Interviewer: What surface does this nanobody cover?

Designer: A mostly helical patch of a tail fiber assembly protein from Enterobacteriaceae, with charged side chains surrounding a few hydrophobic ones. The structures and binding outcomes we discuss are all computed, not measured.

Interviewer: The target sequence is: MLASYDGKTFTAPPESAKTPEEQAAENLAKAQSEYDHATAVSNELNEQIQDEDYDGTSEAAVREELSAWTNYRKELRAYLKAVDGSQPLPKEPQ

The starting nanobody is: QVQLQESGGGLVQAGGSLRLSCAASGSISSNNVAGWYRQAPGKQREFVAISYGDATRYAGSVKGRFTISRDNAKNTVYLQMNSLEPEDTAVYYCNVGMNAKLYWGQGTQVTVSA

Backbone model:
């Protein structure tokens, strides 16, 4: 029988256990999204530095935050380029 | 929401070649993780190949015989399968990472006869 998907809760079989390889693929998809997010955060912080407008904080605070997000972004890129996904995801800056 | 459609499967004799395609309904880029997996009857789905940008990785059983590639202008991921063996018989699934989620196709059957 041809199964179909109608854009809402498809009548799926019971959720089956993910294999390690499927979990790894999900981790890579999450890392990809986090890389894009970290890029957007870094761009915003760089704009504040360029404009000398720190959105109610200080230059020192913005540069410290940018450093943390830059390091996170580098970790994500390395994680993605390994195309493995079996290791824990890098942790987002606080 | 992204929909994926695999094609290119079929029946082929051992030693033959097939090229699978995975067409995405939305735009994809080299920054989207994409991969191929397969499931033989009675077995768990297993990894075949994965790509991110220029980086690729293959299962040992297919390395040197299979090549993952993509054409981002066509929103399509490919799996070139050469030197096929009966043990490659399976339903092949593609996946693509988008919006922090992994999307899967419905699969295409590849059958390799001795």
């Amino acid at each position: 029988m041809l199964a179909s998907y109608d854009g809402k809760t498809f009548t799926a079989p019971p959720e089956s256990a993910k294999t390690p390889e499927e979990q790894a693929a999900e981790n890579l998809a999450k890392a990809q999204s986090e890389y894009d997010h970290a890029t957007a955060v870094s761009n915003e912080l760089n704009e504040q530095i360029q404009d000398e407008d720190y959105d109610g904080t200080s230059e020192a605070a913005v540069r410290e935050e940018l450093s943390a997000w830059t390091n996170y972004r580098k970790e994500l890129r390395a994680y993605l380029k390994a195309v493995d996904g079996s290791q824990p995801l890098p942790k987002e800056p606080q | 929401q992204v929909q994926l459609q695999e094609s290119g499967g079929g029946l082929v004799q051992a030693g033959g070649s097939l090229r699978l395609s995975c067409a995405a309904s939305g735009s994809i880029s080299s920054n989207n993780v994409a991969g191929w997996y397969r499931q033989a009857p009675g077995k768990q789905r297993e990894f075949v190949a994965i790509s991110y940008g220029d980086a690729t990785r293959y299962a040992g059983s297919v390395k040197g015989r299979f090549t993952i590639s993509r054409d981002n202008a066509k929103n399509t991921v490919y799996l070139q399968m050469n030197s096929l063996e009966p043990e490659d018989t399976a339903v092949y699934y593609c996946n693509v990472g988008m919006n922090a989620k992994l999307y899967w196709g419905q699969g295409t059957q590849v059958t390799v006869s001795a």

How do they meet?

Designer: Numbering each chain sequentially, the binder's framework meets target E21 and E22, CDR1 and CDR3 lie along that same helix, and CDR2 reaches target L80 to D84. Each trial mutates the parent, the best binder so far.

Interviewer: Trial 1 makes V33->Y, N99->A and A100->N. V33 packs on target L28, its backbone hydrogen-bonding to Q32, while the two CDR3 residues graze target S33. True or false: predicted binding strengthens.

Designer: False; it gets far weaker, and no reliable pose emerges. Tyrosine may be too bulky beside target L28, but the mutations can't be separated.

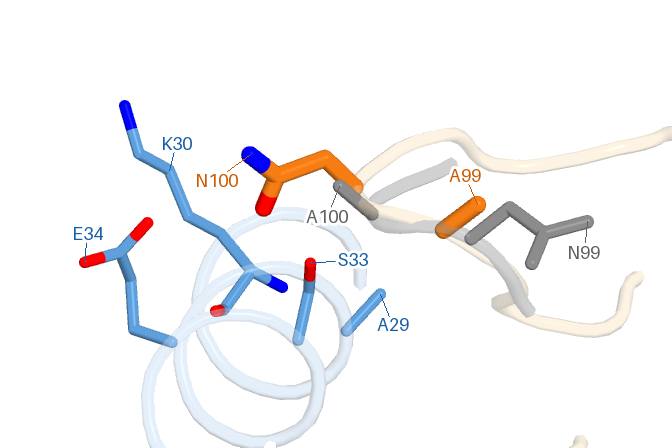
Binder mutations A100->N and N99->A near target A29, K30 and S33, with old side chains gray, new ones orange and target residues blue. Throughout, dashed lines are the polar contacts of just the one model drawn; some don't hold up in repeat predictions, and the text doesn't count them.

Interviewer: Trial 2 makes Y52->W, G97->L and L102->F. Y52 rests on target L80 and K81, G97's backbone bonds to target Q32, and L102 covers target A25 and E26. Is predicted binding preserved, improved or reduced?

Designer: Greatly reduced, with no trustworthy placement. All three side chains grow, so crowding at any of them is possible.

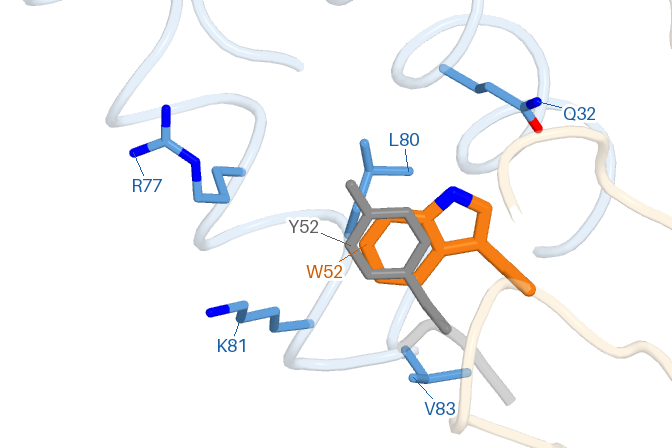
Y52->W with target R77, L80 and K81.

Interviewer: Trial 3 makes I50->V, D54->S and L102->G. I50 skims target L28 and V83, D54 has no steady partner, and L102 lies on target A25 and E26. A stronger or weaker candidate?

Designer: Weaker, the prediction says. V50 packs on target V83 and S54 stays free, but G102 only brushes target A29. Losing leucine's cover over the helix is the likeliest cost.

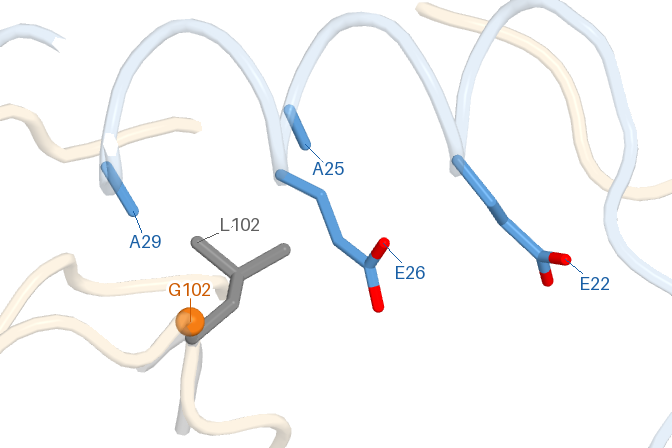
L102->G with target A25, E26 and A29.

Interviewer: Trial 4 makes A100->Q, at the fringe of target A29, K30 and S33, and L102->Y, over target A25 and E26. True or false: modelled binding improves.

Designer: False; it falls sharply, leaving no dependable pose. As in trial 2, position 102 is aromatic, so a ring may fit poorly there, though glutamine could contribute.

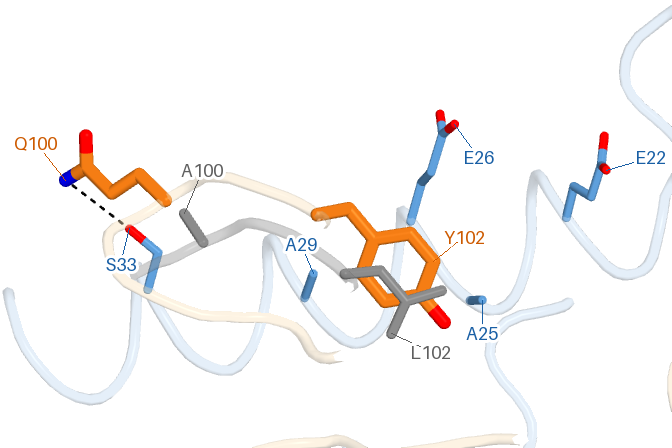
L102->Y and A100->Q with target A25, E26 and S33.

Interviewer: Trial 5 makes V33->I and G53->E. V33 contacts target L28 and Q32, and G53 touches nothing consistently. Is predicted binding preserved, improved or reduced?

Designer: Improved, and this becomes the parent. I33 spans target L28 and L80, its extra carbon reaching the second helix. E53 forms salt bridges with target R77 and K81, and binder D54 also pairs with K81. Better hydrophobic packing, complementary charge or both could explain the gain.

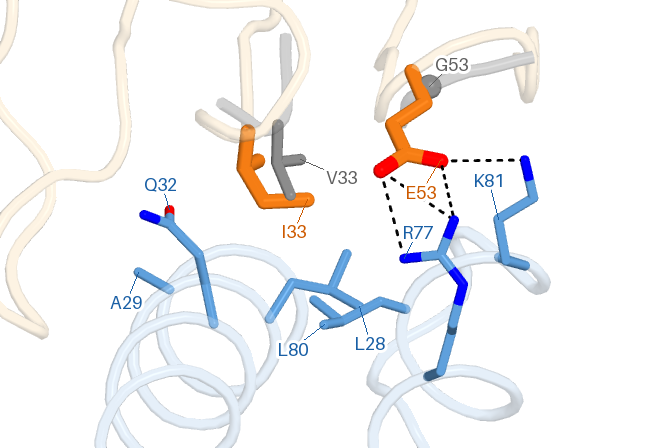
V33->I and G53->E with target L28, R77, L80 and K81.

Interviewer: Trial 6 makes G97->A and A100->G. In the new parent, G97 grazes target A29 and Q32, and A100 leans on target K30. Stronger or weaker?

Designer: Neither; it is predicted to be equivalent, so the parent stays. A97 packs on target A29 and its backbone bonds to Q32, while G100 makes only light contact. Binder Y37 loses target E21 and E22, so gains and losses may cancel.

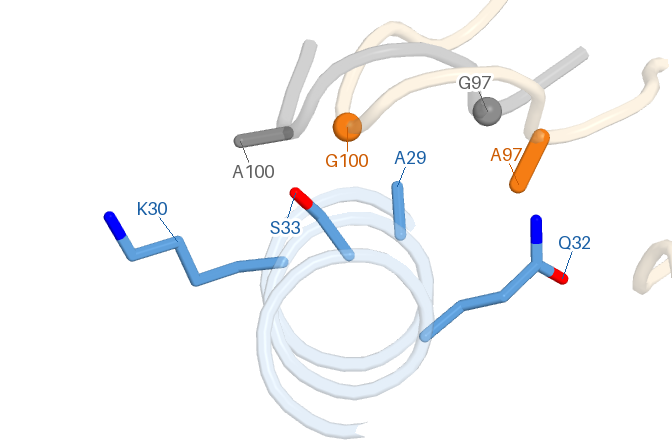
A100->G and G97->A with target A29, K30 and Q32.

Interviewer: Trial 7 makes S51->N, Y52->G and T56->S. Y52 sits on target L80 and K81, and the others skim target V83. True or false: computed binding strengthens.

Designer: False; it is much weaker. N51 and G52 merely brush target V83, and S56 has no steady contact. I33 loses target L80 and E53 loses its salt bridges, suggesting that the ring at 52 also steadies its neighbours.

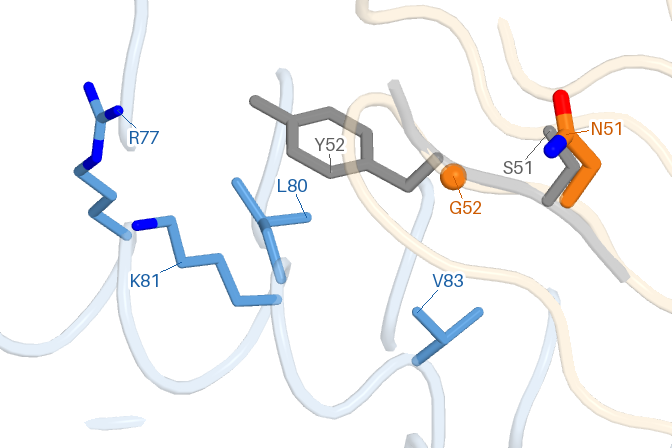
Y52->G and S51->N with target L80, K81 and V83.

Interviewer: Trial 8 makes D54->W and A100->V. D54 pairs with target K81, and A100 touches target K30. Is modelled binding preserved, improved or reduced?

Designer: Heavily reduced. W54 packs on target K81, and V100 on K30 and S33, but binder E53 loses K81, while Y37 and R57 lose polar links to target E21. The added bulk may shift the binder out of place.

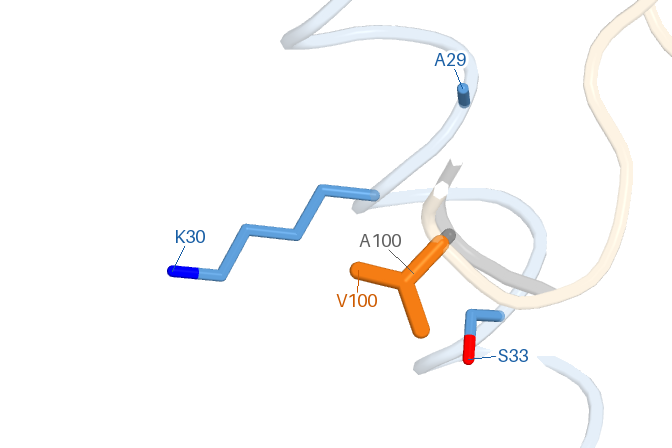
A100->V with target A29, K30 and S33.

Interviewer: Trial 9 makes S51->E, Y52->K and L102->G. S51 grazes target V83, Y52 covers target L80 and K81, and L102 covers target A25 and E26. Stronger or weaker?

Designer: Far weaker in the prediction, with no settled pose. Two packing side chains disappear, and lysine probably brings unwelcome positive charge near target R77 and K81.

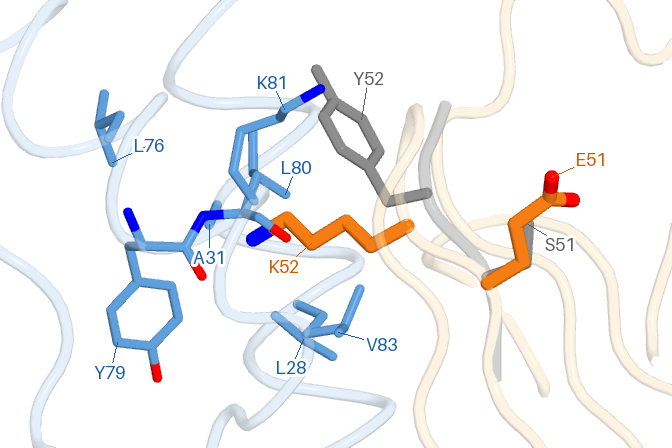
Y52->K and S51->E, overlaid on the parent's pose, with target L80, K81 and V83.

Interviewer: Trial 10 makes N32->S, Y52->L and R57->I. Binder N32 brushes target Q32, and Y52 lies on target L80 and K81. R57 pairs with target E21, packs on V83 and hydrogen-bonds to the backbone of V83 and D84. True or false: predicted binding improves.

Designer: False; it drops steeply, and the placement is uncertain. Isoleucine's side chain cannot make arginine's polar bonds, and leucine lacks tyrosine's flat face. Either could matter.

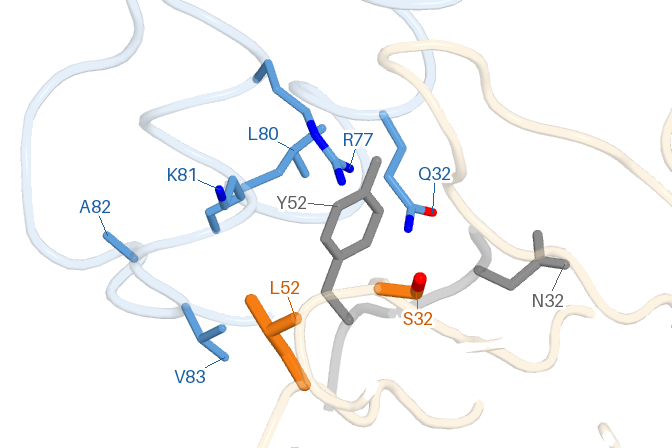
Y52->L and N32->S with target Q32, L80 and K81.

Interviewer: Trial 11 makes N31->Q, S51->R and K101->L. These residues lightly touch target Q32, V83 and A29, respectively. Is computed binding preserved, improved or reduced?

Designer: Preserved, and the parent is kept. All three replacements remain peripheral, with Q31 also skimming target R77, which may explain the tolerance. Binder D54's bridge to target K81 goes without evident cost.

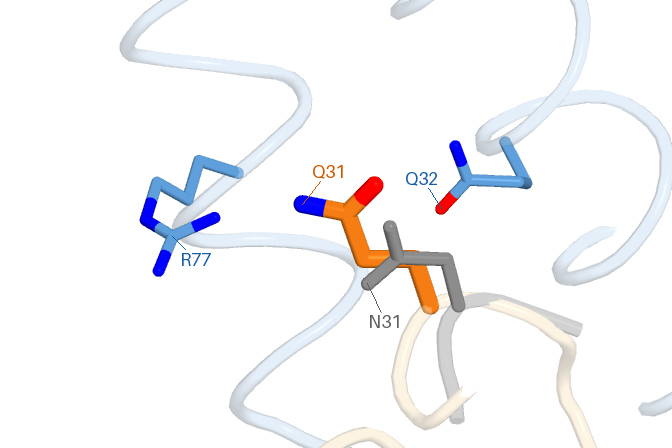
N31->Q with target Q32 and R77.

Interviewer: Trial 12 makes A55->S and A100->G. A55 nestles against target K81 and V83, and A100 against target K30. Stronger or weaker?

Designer: Neither; the prediction is about level, so neither mutation is kept. S55 retains the packing and adds a hydrogen bond to target K81's backbone, while G100 loosens its contact. Serine is probably small enough to fit, but the pair brings no net benefit.

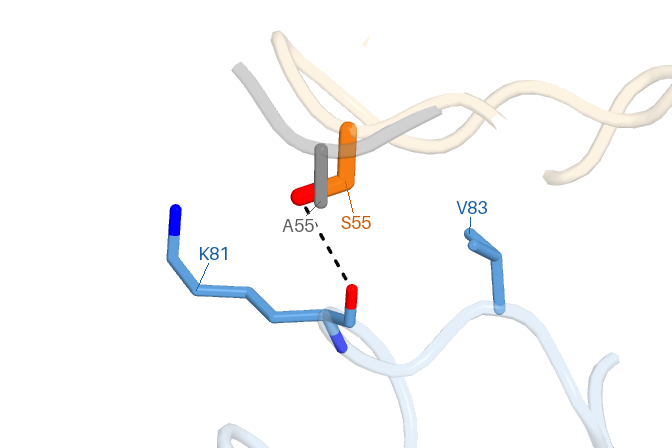
A55->S with target K81 and V83.

Interviewer: Trial 13 makes R57->T and A100->Y. R57 links target E21, V83 and D84, and A100 meets target K30. True or false: modelled binding strengthens.

Designer: False; it weakens. Y100 packs on target K30, S33 and E34, hydrogen-bonding to the latter two. T57, however, keeps only a bond to target V83's backbone. Arginine's long reach may be worth more than those added contacts.

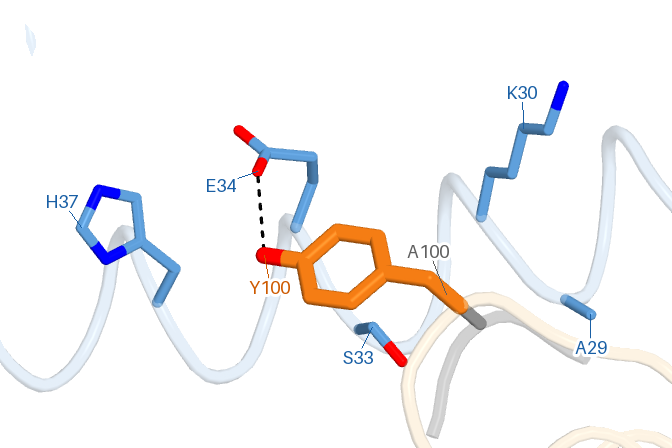
A100->Y with target K30, S33 and E34.

Interviewer: Trial 14 makes S30->D and E53->Q. S30 has no steady partner, and E53 bridges to target R77 and K81. Is predicted binding preserved, improved or reduced?

Designer: Preserved, with no change of parent. D30 stays free and Q53 just brushes target K81, while the backbones of binder I33 and G97 bond to target Q32. The salt bridges seem dispensable, which hints that I33 matters more in trial 5, without proving it.

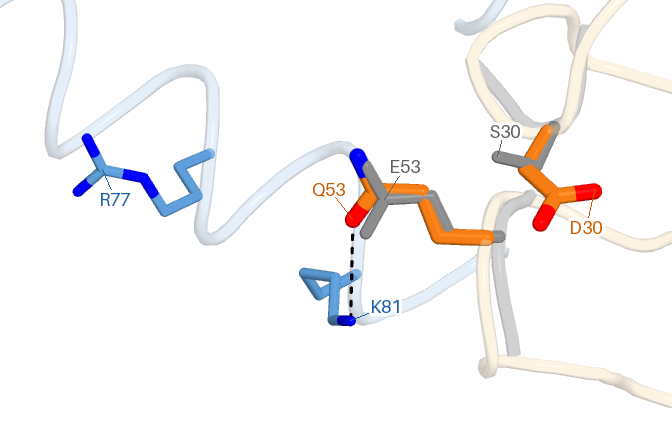
E53->Q and S30->D with target R77 and K81.

Interviewer: Trial 15 makes R57->Y and K101->W. R57 ties target E21 to V83 and D84, and K101 grazes target A29. Stronger or weaker?

Designer: Much weaker, as modelled, with no convincing pose. Every variant lacking R57 has fared worse, which points to its charge and hydrogen bonding, although tryptophan could also interfere.

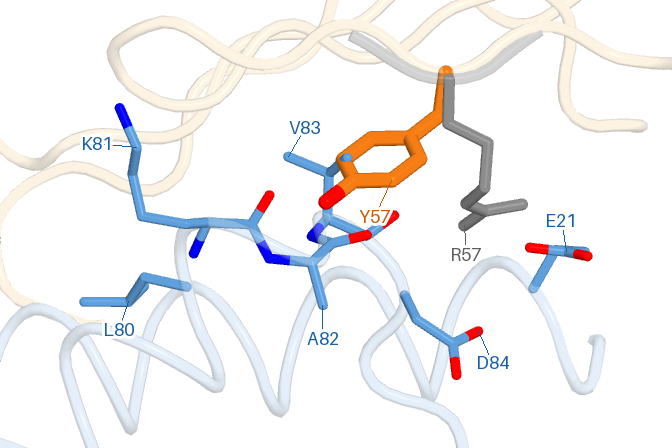
R57->Y, overlaid on the parent's pose, with target E21, V83 and D84.

Interviewer: Trial 16 makes Y52->W, N99->G and A100->G. Y52 packs on target L80 and K81, N99 has no steady contact, and A100 touches target K30. True or false: predicted binding improves.

Designer: True, and all three carry forward. W52 keeps target L80 and K81 and extends to Y35 and R77, while both glycines only skim the target. Binder E53 and D54 lose their bridges to K81, and R57 its bridge to target E21. The broader ring plausibly drives the gain, though the glycines may help. Trial 2 also has W52, so its result probably reflects the accompanying mutations or the different parent.

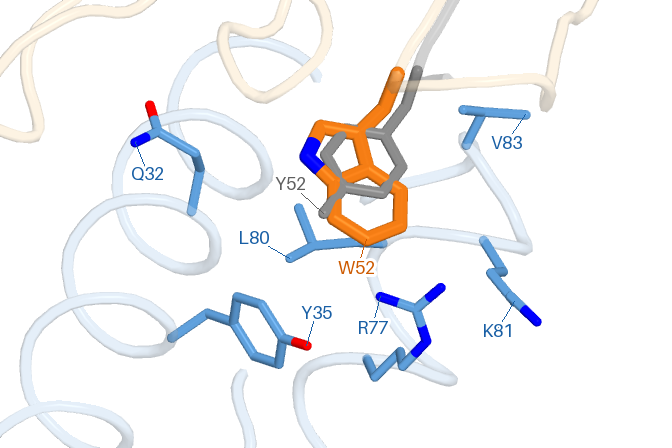
Y52->W with target Y35, R77, L80 and K81.

Interviewer: Which design is best overall?

Designer: That one, combining V33->I, Y52->W, G53->E, N99->G and A100->G. Its interface is confidently modelled, and its predicted binding is far better than the start's.

Its sequence is: QVQLQESGGGLVQAGGSLRLSCAASGSISSNNIAGWYRQAPGKQREFVAISWEDATRYAGSVKGRFTISRDNAKNTVYLQMNSLEPEDTAVYYCNVGMGGKLYWGQGTQVTVSA

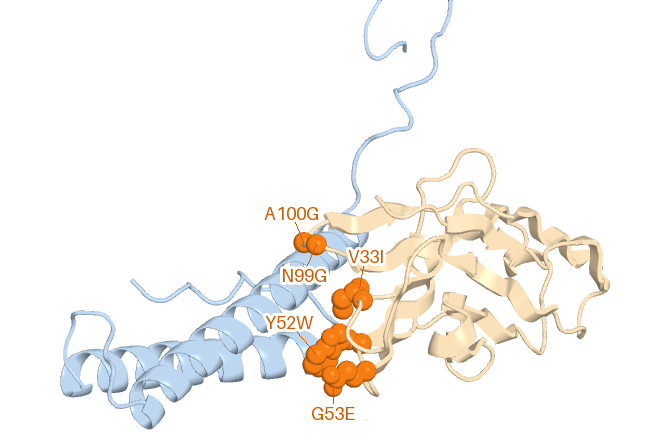
The final complex, with the target pale blue, the binder pale orange and side chains that differ from the start as orange spheres.

Interviewer: What does this target want from a binder?

Designer: The predictions favor a hydrophobic centre: isoleucine at binder position 33 across target L28 and L80, and a broad aromatic at 52 against target Y35, R77, L80 and K81. They favor arginine at 57 for the backbone of target V83 and D84, leucine at 102 over target A25 and E26, and small residues at 55, 97 and 100. Glutamate at 53 complements target R77 but appears optional. Framework Y37, R45, F47 and W104 hold target E21 and E22 in the final model, though no trial mutates them.

Avoid losing the ring at 52, replacing R57 or L102, or adding bulk at 54 or 100, remembering that each warning comes from combined mutations. Extra contacts at the rim do not reliably improve predicted binding.